User: The target is replication factor A protein 3 from leotiomyceta, possibly just one domain of it, and the binder is a nanobody. Where does it sit?

Target: MSEATPRITAPYLGEFSHRTVRVVGKVSQLRGMEATIDSGGDIIVHLNMDSHLHVGNTFEFIGKVGQDLSLKVMASTDMGPNVDFSAYEALVDATHRYSEIFYDKN

Starting nanobody: DVQLVESGGGLVQPGGSLRLSCAASGFIDELLLMGWFRQAPGKEREFIGSIFLKSGHAFYAVSEKGRFTISRDNSKNTLYLQMNSLRPEDTAVYYCAAKIFGSSGESYDYWGQGTLVTVSS

Expert: It lies across target strands carrying Q29 to A35 and D42 to H46, while its framework reaches Q67 to L69 and a nearby helix. Numbering is sequential along each chain, not an antibody scheme. The structures and binding effects here are plausible, but all are computed rather than measured.

User: Suppose the nanobody carries F101I. Does it become a poorer binder?

Expert: Yes, a far poorer one is predicted. In CDR3, F101 rests against target Q29, L30, R31, E34 and A35, and its backbone hydrogen-bonds to R31. With isoleucine, no reliable binding arrangement emerges, which suggests the broad, flat ring is an anchor.

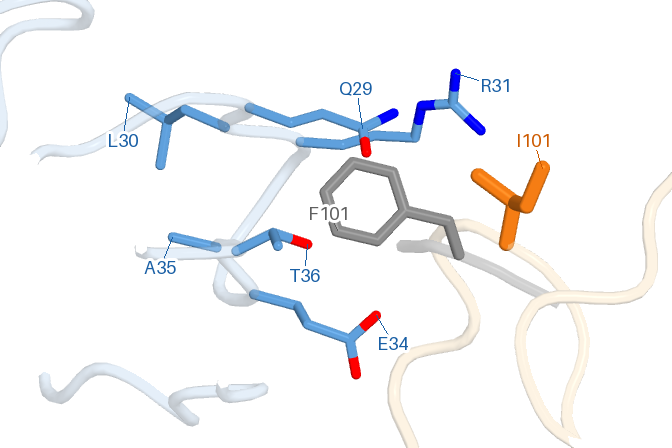
F101I beside target Q29, R31 and E34, with the old side chain gray, the new one orange and target residues blue. Dashes in these pictures mark polar contacts in a single prediction; the text counts only contacts that most of the models share.

User: I'm thinking about F59V. Worth it?

Expert: Probably, yes. A gain in binding is predicted. Either side chain at this CDR2 position touches target L69, but with valine, binder L32 reaches target T36, binder F52 meets target I43, and binder S55 hydrogen-bonds to target D42. The smaller residue may let the loops settle closer. This variant becomes the baseline.

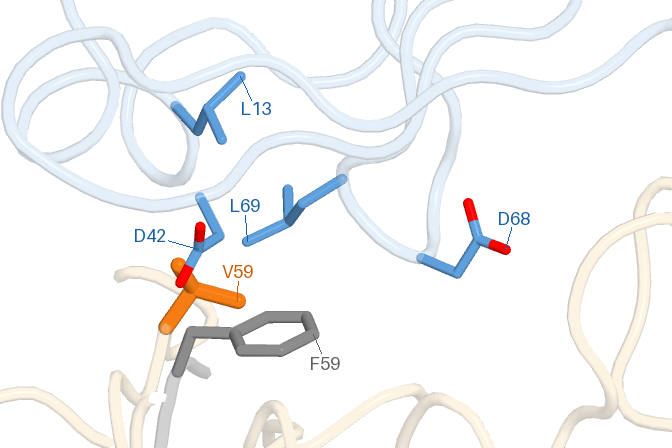
F59V with target L13, D42, D68 and L69.

User: Is the binder worse after L32V than the baseline is?

Expert: Yes, it is predicted to bind worse. L32 in CDR1 lies against target T36 and I44, while valine, apparently too short, makes no lasting contact. Binder H57 also loses target D42, and binder K99 loses target I44. Leucine stays.

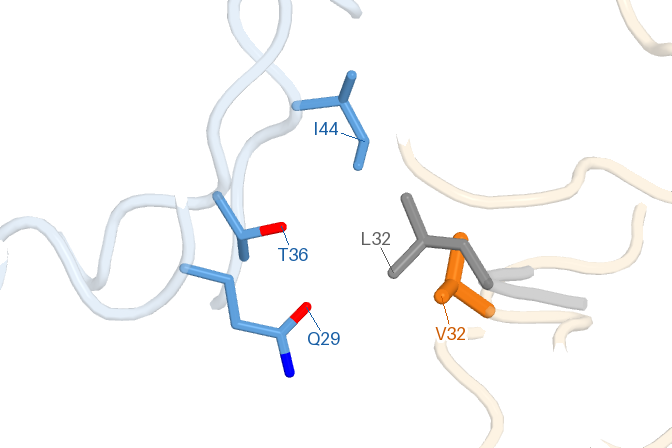
L32V with target Q29, T36 and I44.

User: Suppose S104D is present. Does binding weaken?

Expert: No, it is expected to be about as good as before. Serine and aspartate at this CDR3 position both only graze target E34. The mutation is not kept.

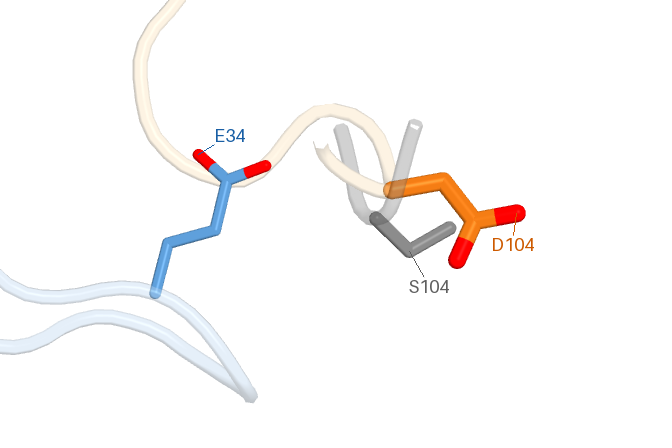
S104D with target E34.

User: Is G102E worth making?

Expert: Probably not; binding is predicted to fall. G102 in CDR3 hydrogen-bonds through its backbone to target E34. Glutamate trades that for a salt bridge with target R31, while binder L32 and H57 lose target T36 and D42 respectively. The new charge pair seems not to repay the disturbed fit, so glycine stays.

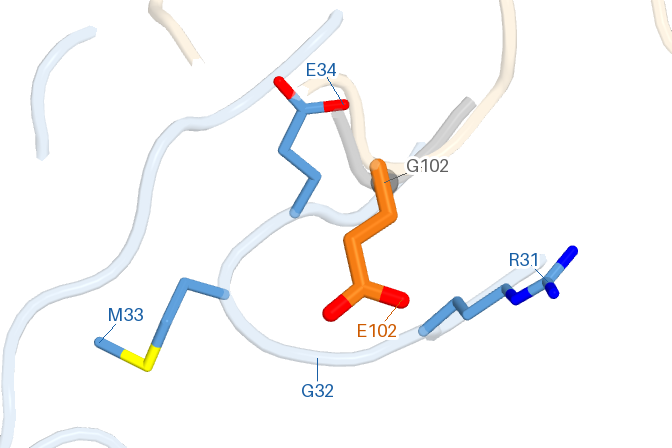
G102E with target R31, G32, M33 and E34.

User: Does H57F leave the binder worse than the baseline?

Expert: No, it is predicted to bind far better. Histidine at this CDR2 position touches target G41 and D42. Phenylalanine keeps both and adds A10 and P11 on the target helix, whose nonpolar side chains plausibly suit a hydrophobic ring. The baseline is now H57F/F59V.

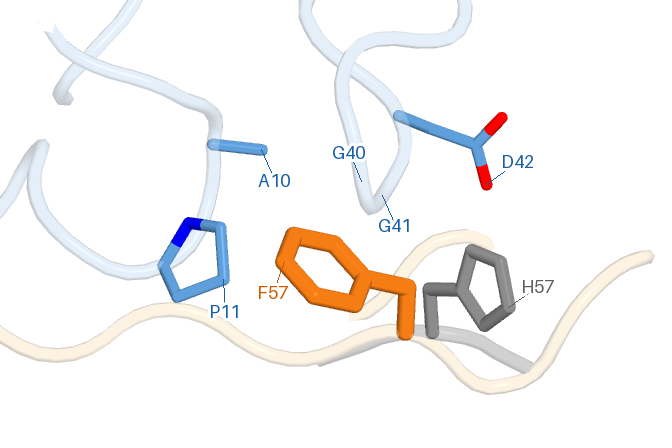
H57F with target A10, P11, G41 and D42.

User: Suppose G102W is added. Is the result a poorer binder?

Expert: Yes, a poorer one in the predictions. The backbone hydrogen bond to target E34 disappears, and tryptophan merely brushes target R31. Binder L32 and F101 both lose target T36, and binder K99 loses target I44. As glutamate also fares worse, the loop may need glycine's small size or backbone freedom.

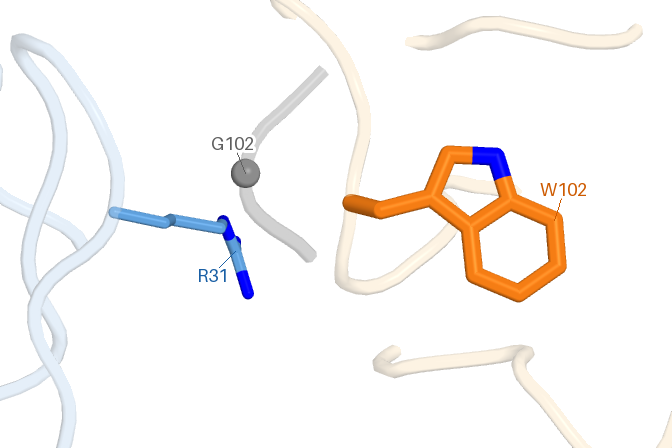
G102W near target R31, with the old binder laid onto the new pose.

User: I'm considering E30Y. Worth it?

Expert: Not for binding; no change is expected. Neither glutamate nor tyrosine at this CDR1 position holds a consistent contact with the target, and the baseline stands.

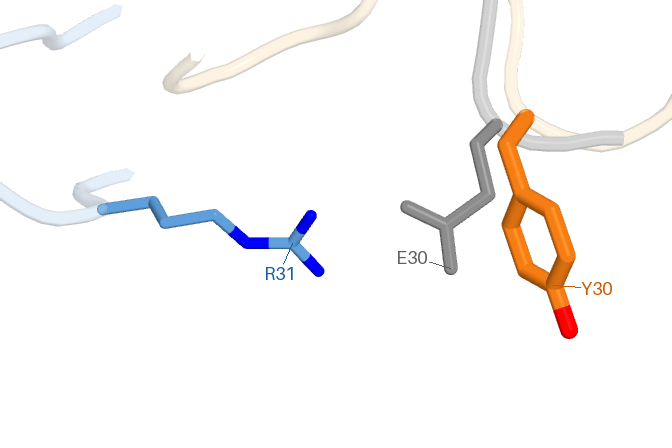
E30Y with target R31.

User: With H57F in place, is S104D worse than the baseline?

Expert: No, predicted binding is about the same. Here serine has no stable contact, whereas aspartate touches target M33, hydrogen-bonds to its backbone, and makes a backbone hydrogen bond to target E34. It also brings negative charge near E34, which may cancel those gains. Serine stays.

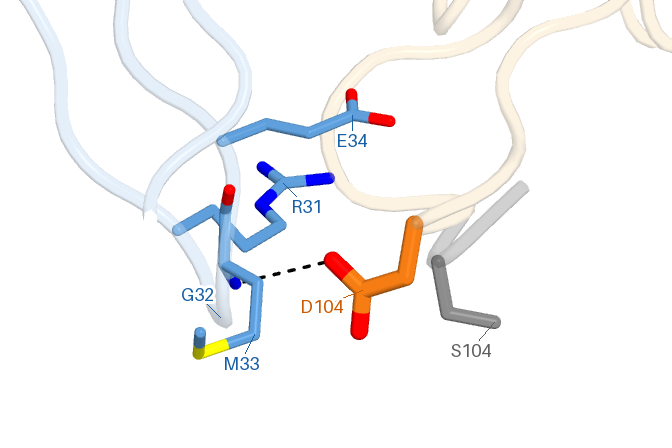
S104D with target R31, G32, M33 and E34.

User: Suppose the binder has V59W. Does it bind more poorly?

Expert: Yes, far more poorly by prediction. Tryptophan still touches target L69, but binder F52 loses target I43 and picks up T36. Valine, phenylalanine and tryptophan all reach L69, so the likely trouble is bulk displacing nearby packing. Valine stays.

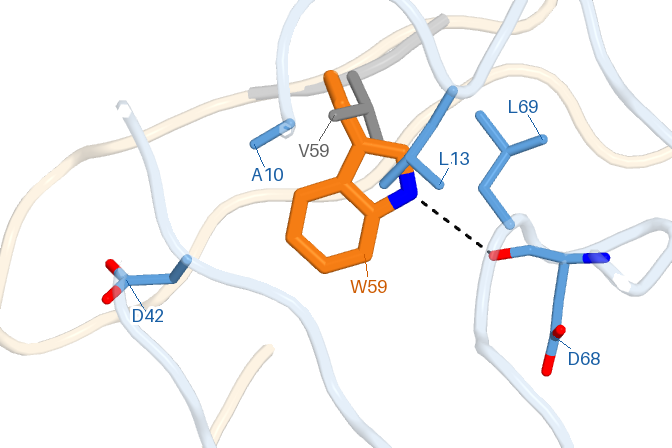
V59W with target A10, L13, D42 and L69.

User: Is E106Q worth a try?

Expert: Not for binding, which is predicted to hold level. In the baseline, E106 in CDR3 has no persistent target partner, and glutamine only skims target H46, D68 and K72. It is not carried forward.

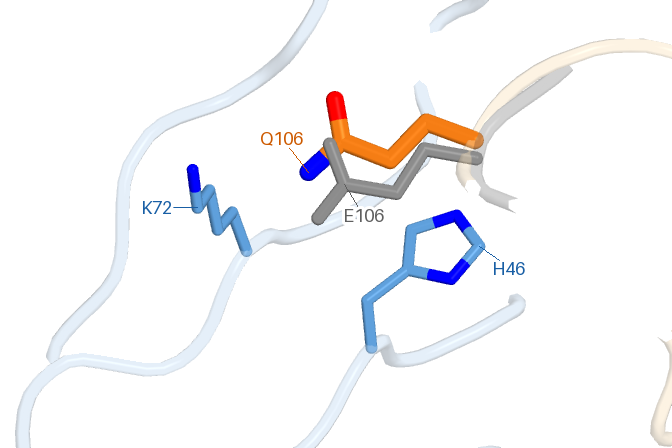
E106Q with target H46 and K72.

User: Is the F57R variant a worse binder than the baseline?

Expert: Yes, its computed binding is worse. Arginine keeps target G41 and forms a salt bridge with target D38, but gives up the ring's contacts with A10, P11 and D42. Binder V62 gains target G14, yet the lost packing appears to matter more.

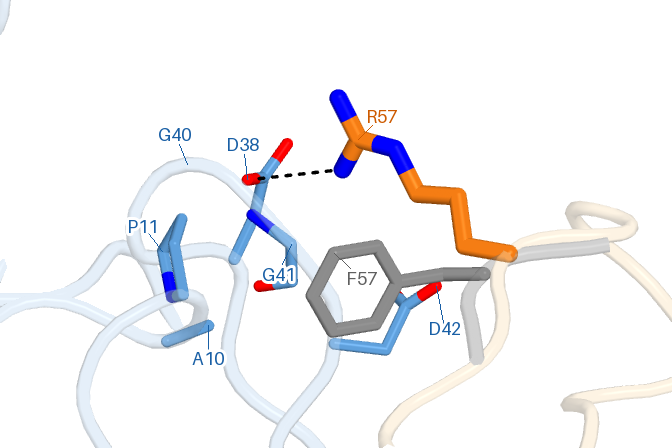
F57R with target A10, P11, D38 and G41.

User: Suppose E106Y goes in. Does binding suffer?

Expert: No, modelled binding is about as good as before. Tyrosine settles against target H46 and K72, where glutamate has no firm contact. The contacts don't explain why this brings no gain, and the baseline is unchanged.

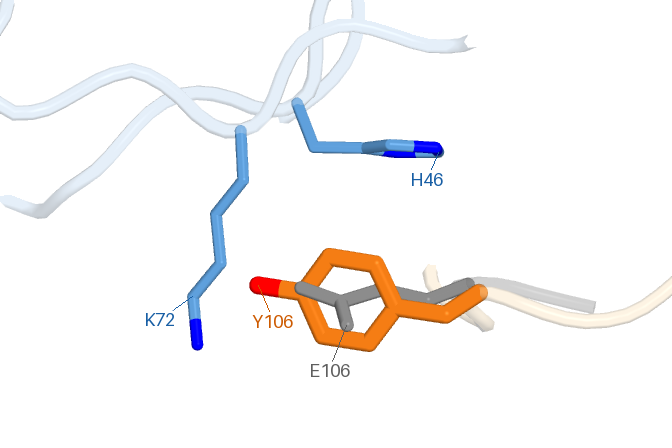
E106Y with target H46 and K72.

User: What about F57K? Worth it?

Expert: Probably not; binding is predicted to fall sharply. Lysine loses the ring's packing against target A10, P11 and D42 and scarcely reaches G41. Binder V62 gains target G14, and the backbone of binder G105 hydrogen-bonds to target H46, but these apparently cannot replace the ring. Phenylalanine stays.

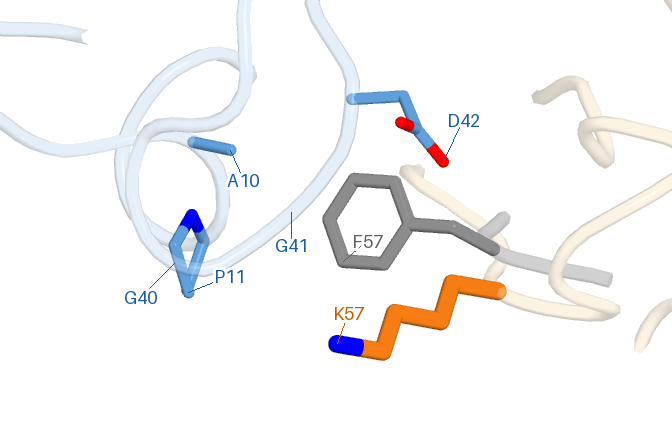
F57K with target A10, P11, G41 and D42.

User: Is binding worse after S103R than in the baseline?

Expert: No, it is predicted to be about the same. Like serine, arginine at this CDR3 position makes only glancing contact with target E34, with no salt bridge despite the opposite charges. It is not kept.

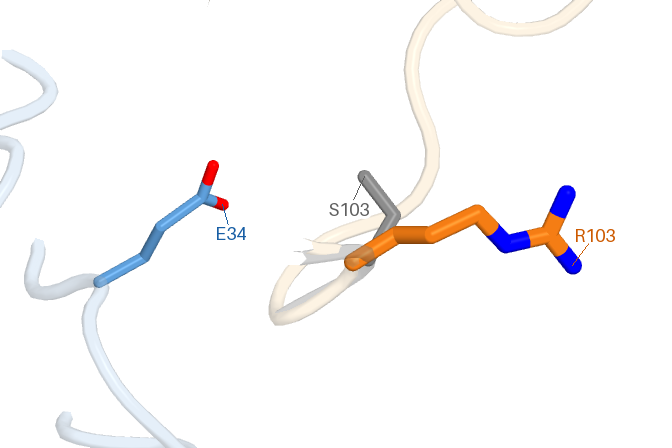
S103R with target E34.

User: Suppose F52L is present. Is the nanobody a poorer binder?

Expert: Yes, a far poorer one is expected. F52 in CDR2 spans target D42, I43 and I44, and leucine drops I43. Binder L32, F57 and K99 also lose target T36, P11 and I44 respectively, suggesting that this ring helps seat all three loops.

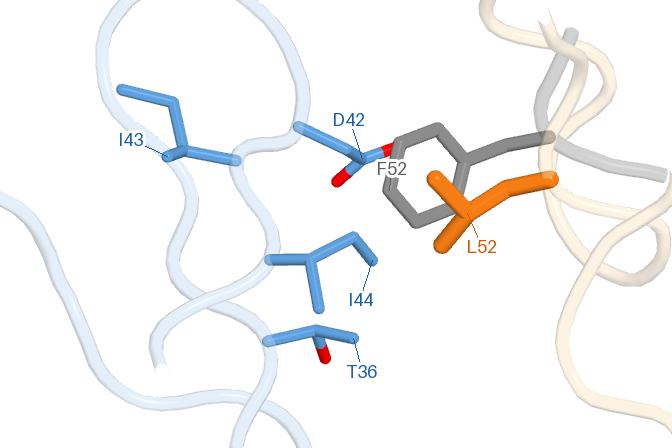
F52L with target T36, D42, I43 and I44.

User: I'm thinking about S104E. Worth it?

Expert: Not for binding; no change is predicted. Neither serine nor glutamate engages the target steadily here, so serine remains.

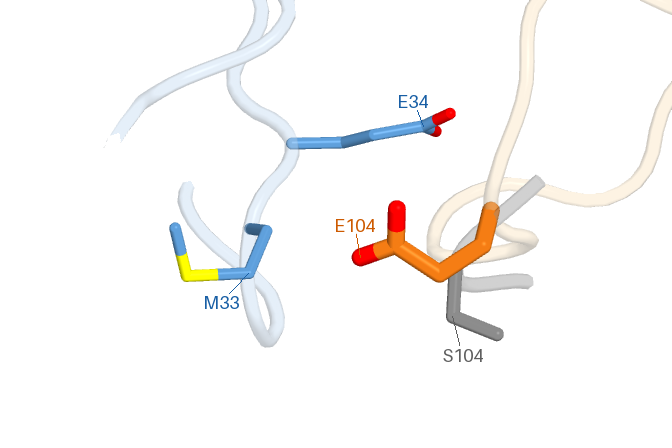
S104E with target M33 and E34.

User: Which design comes out best overall?

Expert: H57F/F59V, which is predicted to bind far better than the start and has a confidently modelled interface.

Its sequence: DVQLVESGGGLVQPGGSLRLSCAASGFIDELLLMGWFRQAPGKEREFIGSIFLKSGFAVYAVSEKGRFTISRDNSKNTLYLQMNSLRPEDTAVYYCAAKIFGSSGESYDYWGQGTLVTVSS

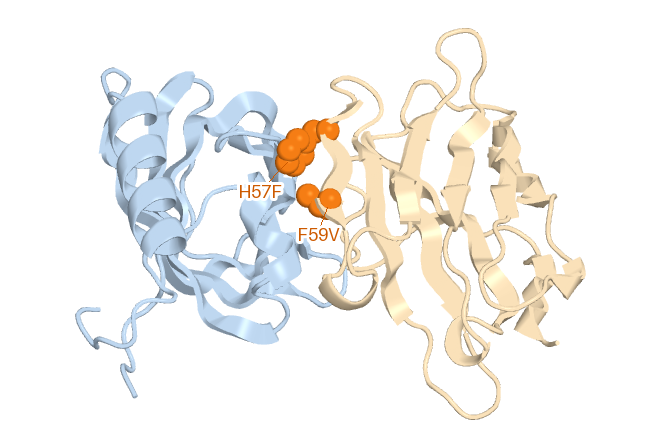
The whole final complex, with the target pale blue, the binder pale orange and the H57F/F59V side chains as orange spheres.

User: What does this target want from a binder?

Expert: The predictions favor nonpolar side chains of the right size and shape. Phenylalanine is preferred at binder 101 against target Q29 to R31 and E34 to T36, at binder 52 across target D42 to I44, and at binder 57 against target A10 and P11. Leucine at binder 32 reaches target T36 and I44, while compact valine suits binder 59 beside target L69.

They also favor glycine at binder 102, with its backbone hydrogen bond to target E34. Around this core, binder K99 forms a salt bridge with target E34, binder S55 hydrogen-bonds to target D42, and framework R45 and F47 meet target Q67 to L69, though no variant tests those binder positions.

The predictions argue against aliphatic replacements at binder 52 or 101, a shorter side chain at 32, bulky rings at 59, positive charge at 57 and large residues at 102. The mutations tried at binder 30, 103, 104 and 106 make little predicted difference, and a new salt bridge is not favored when it costs established packing.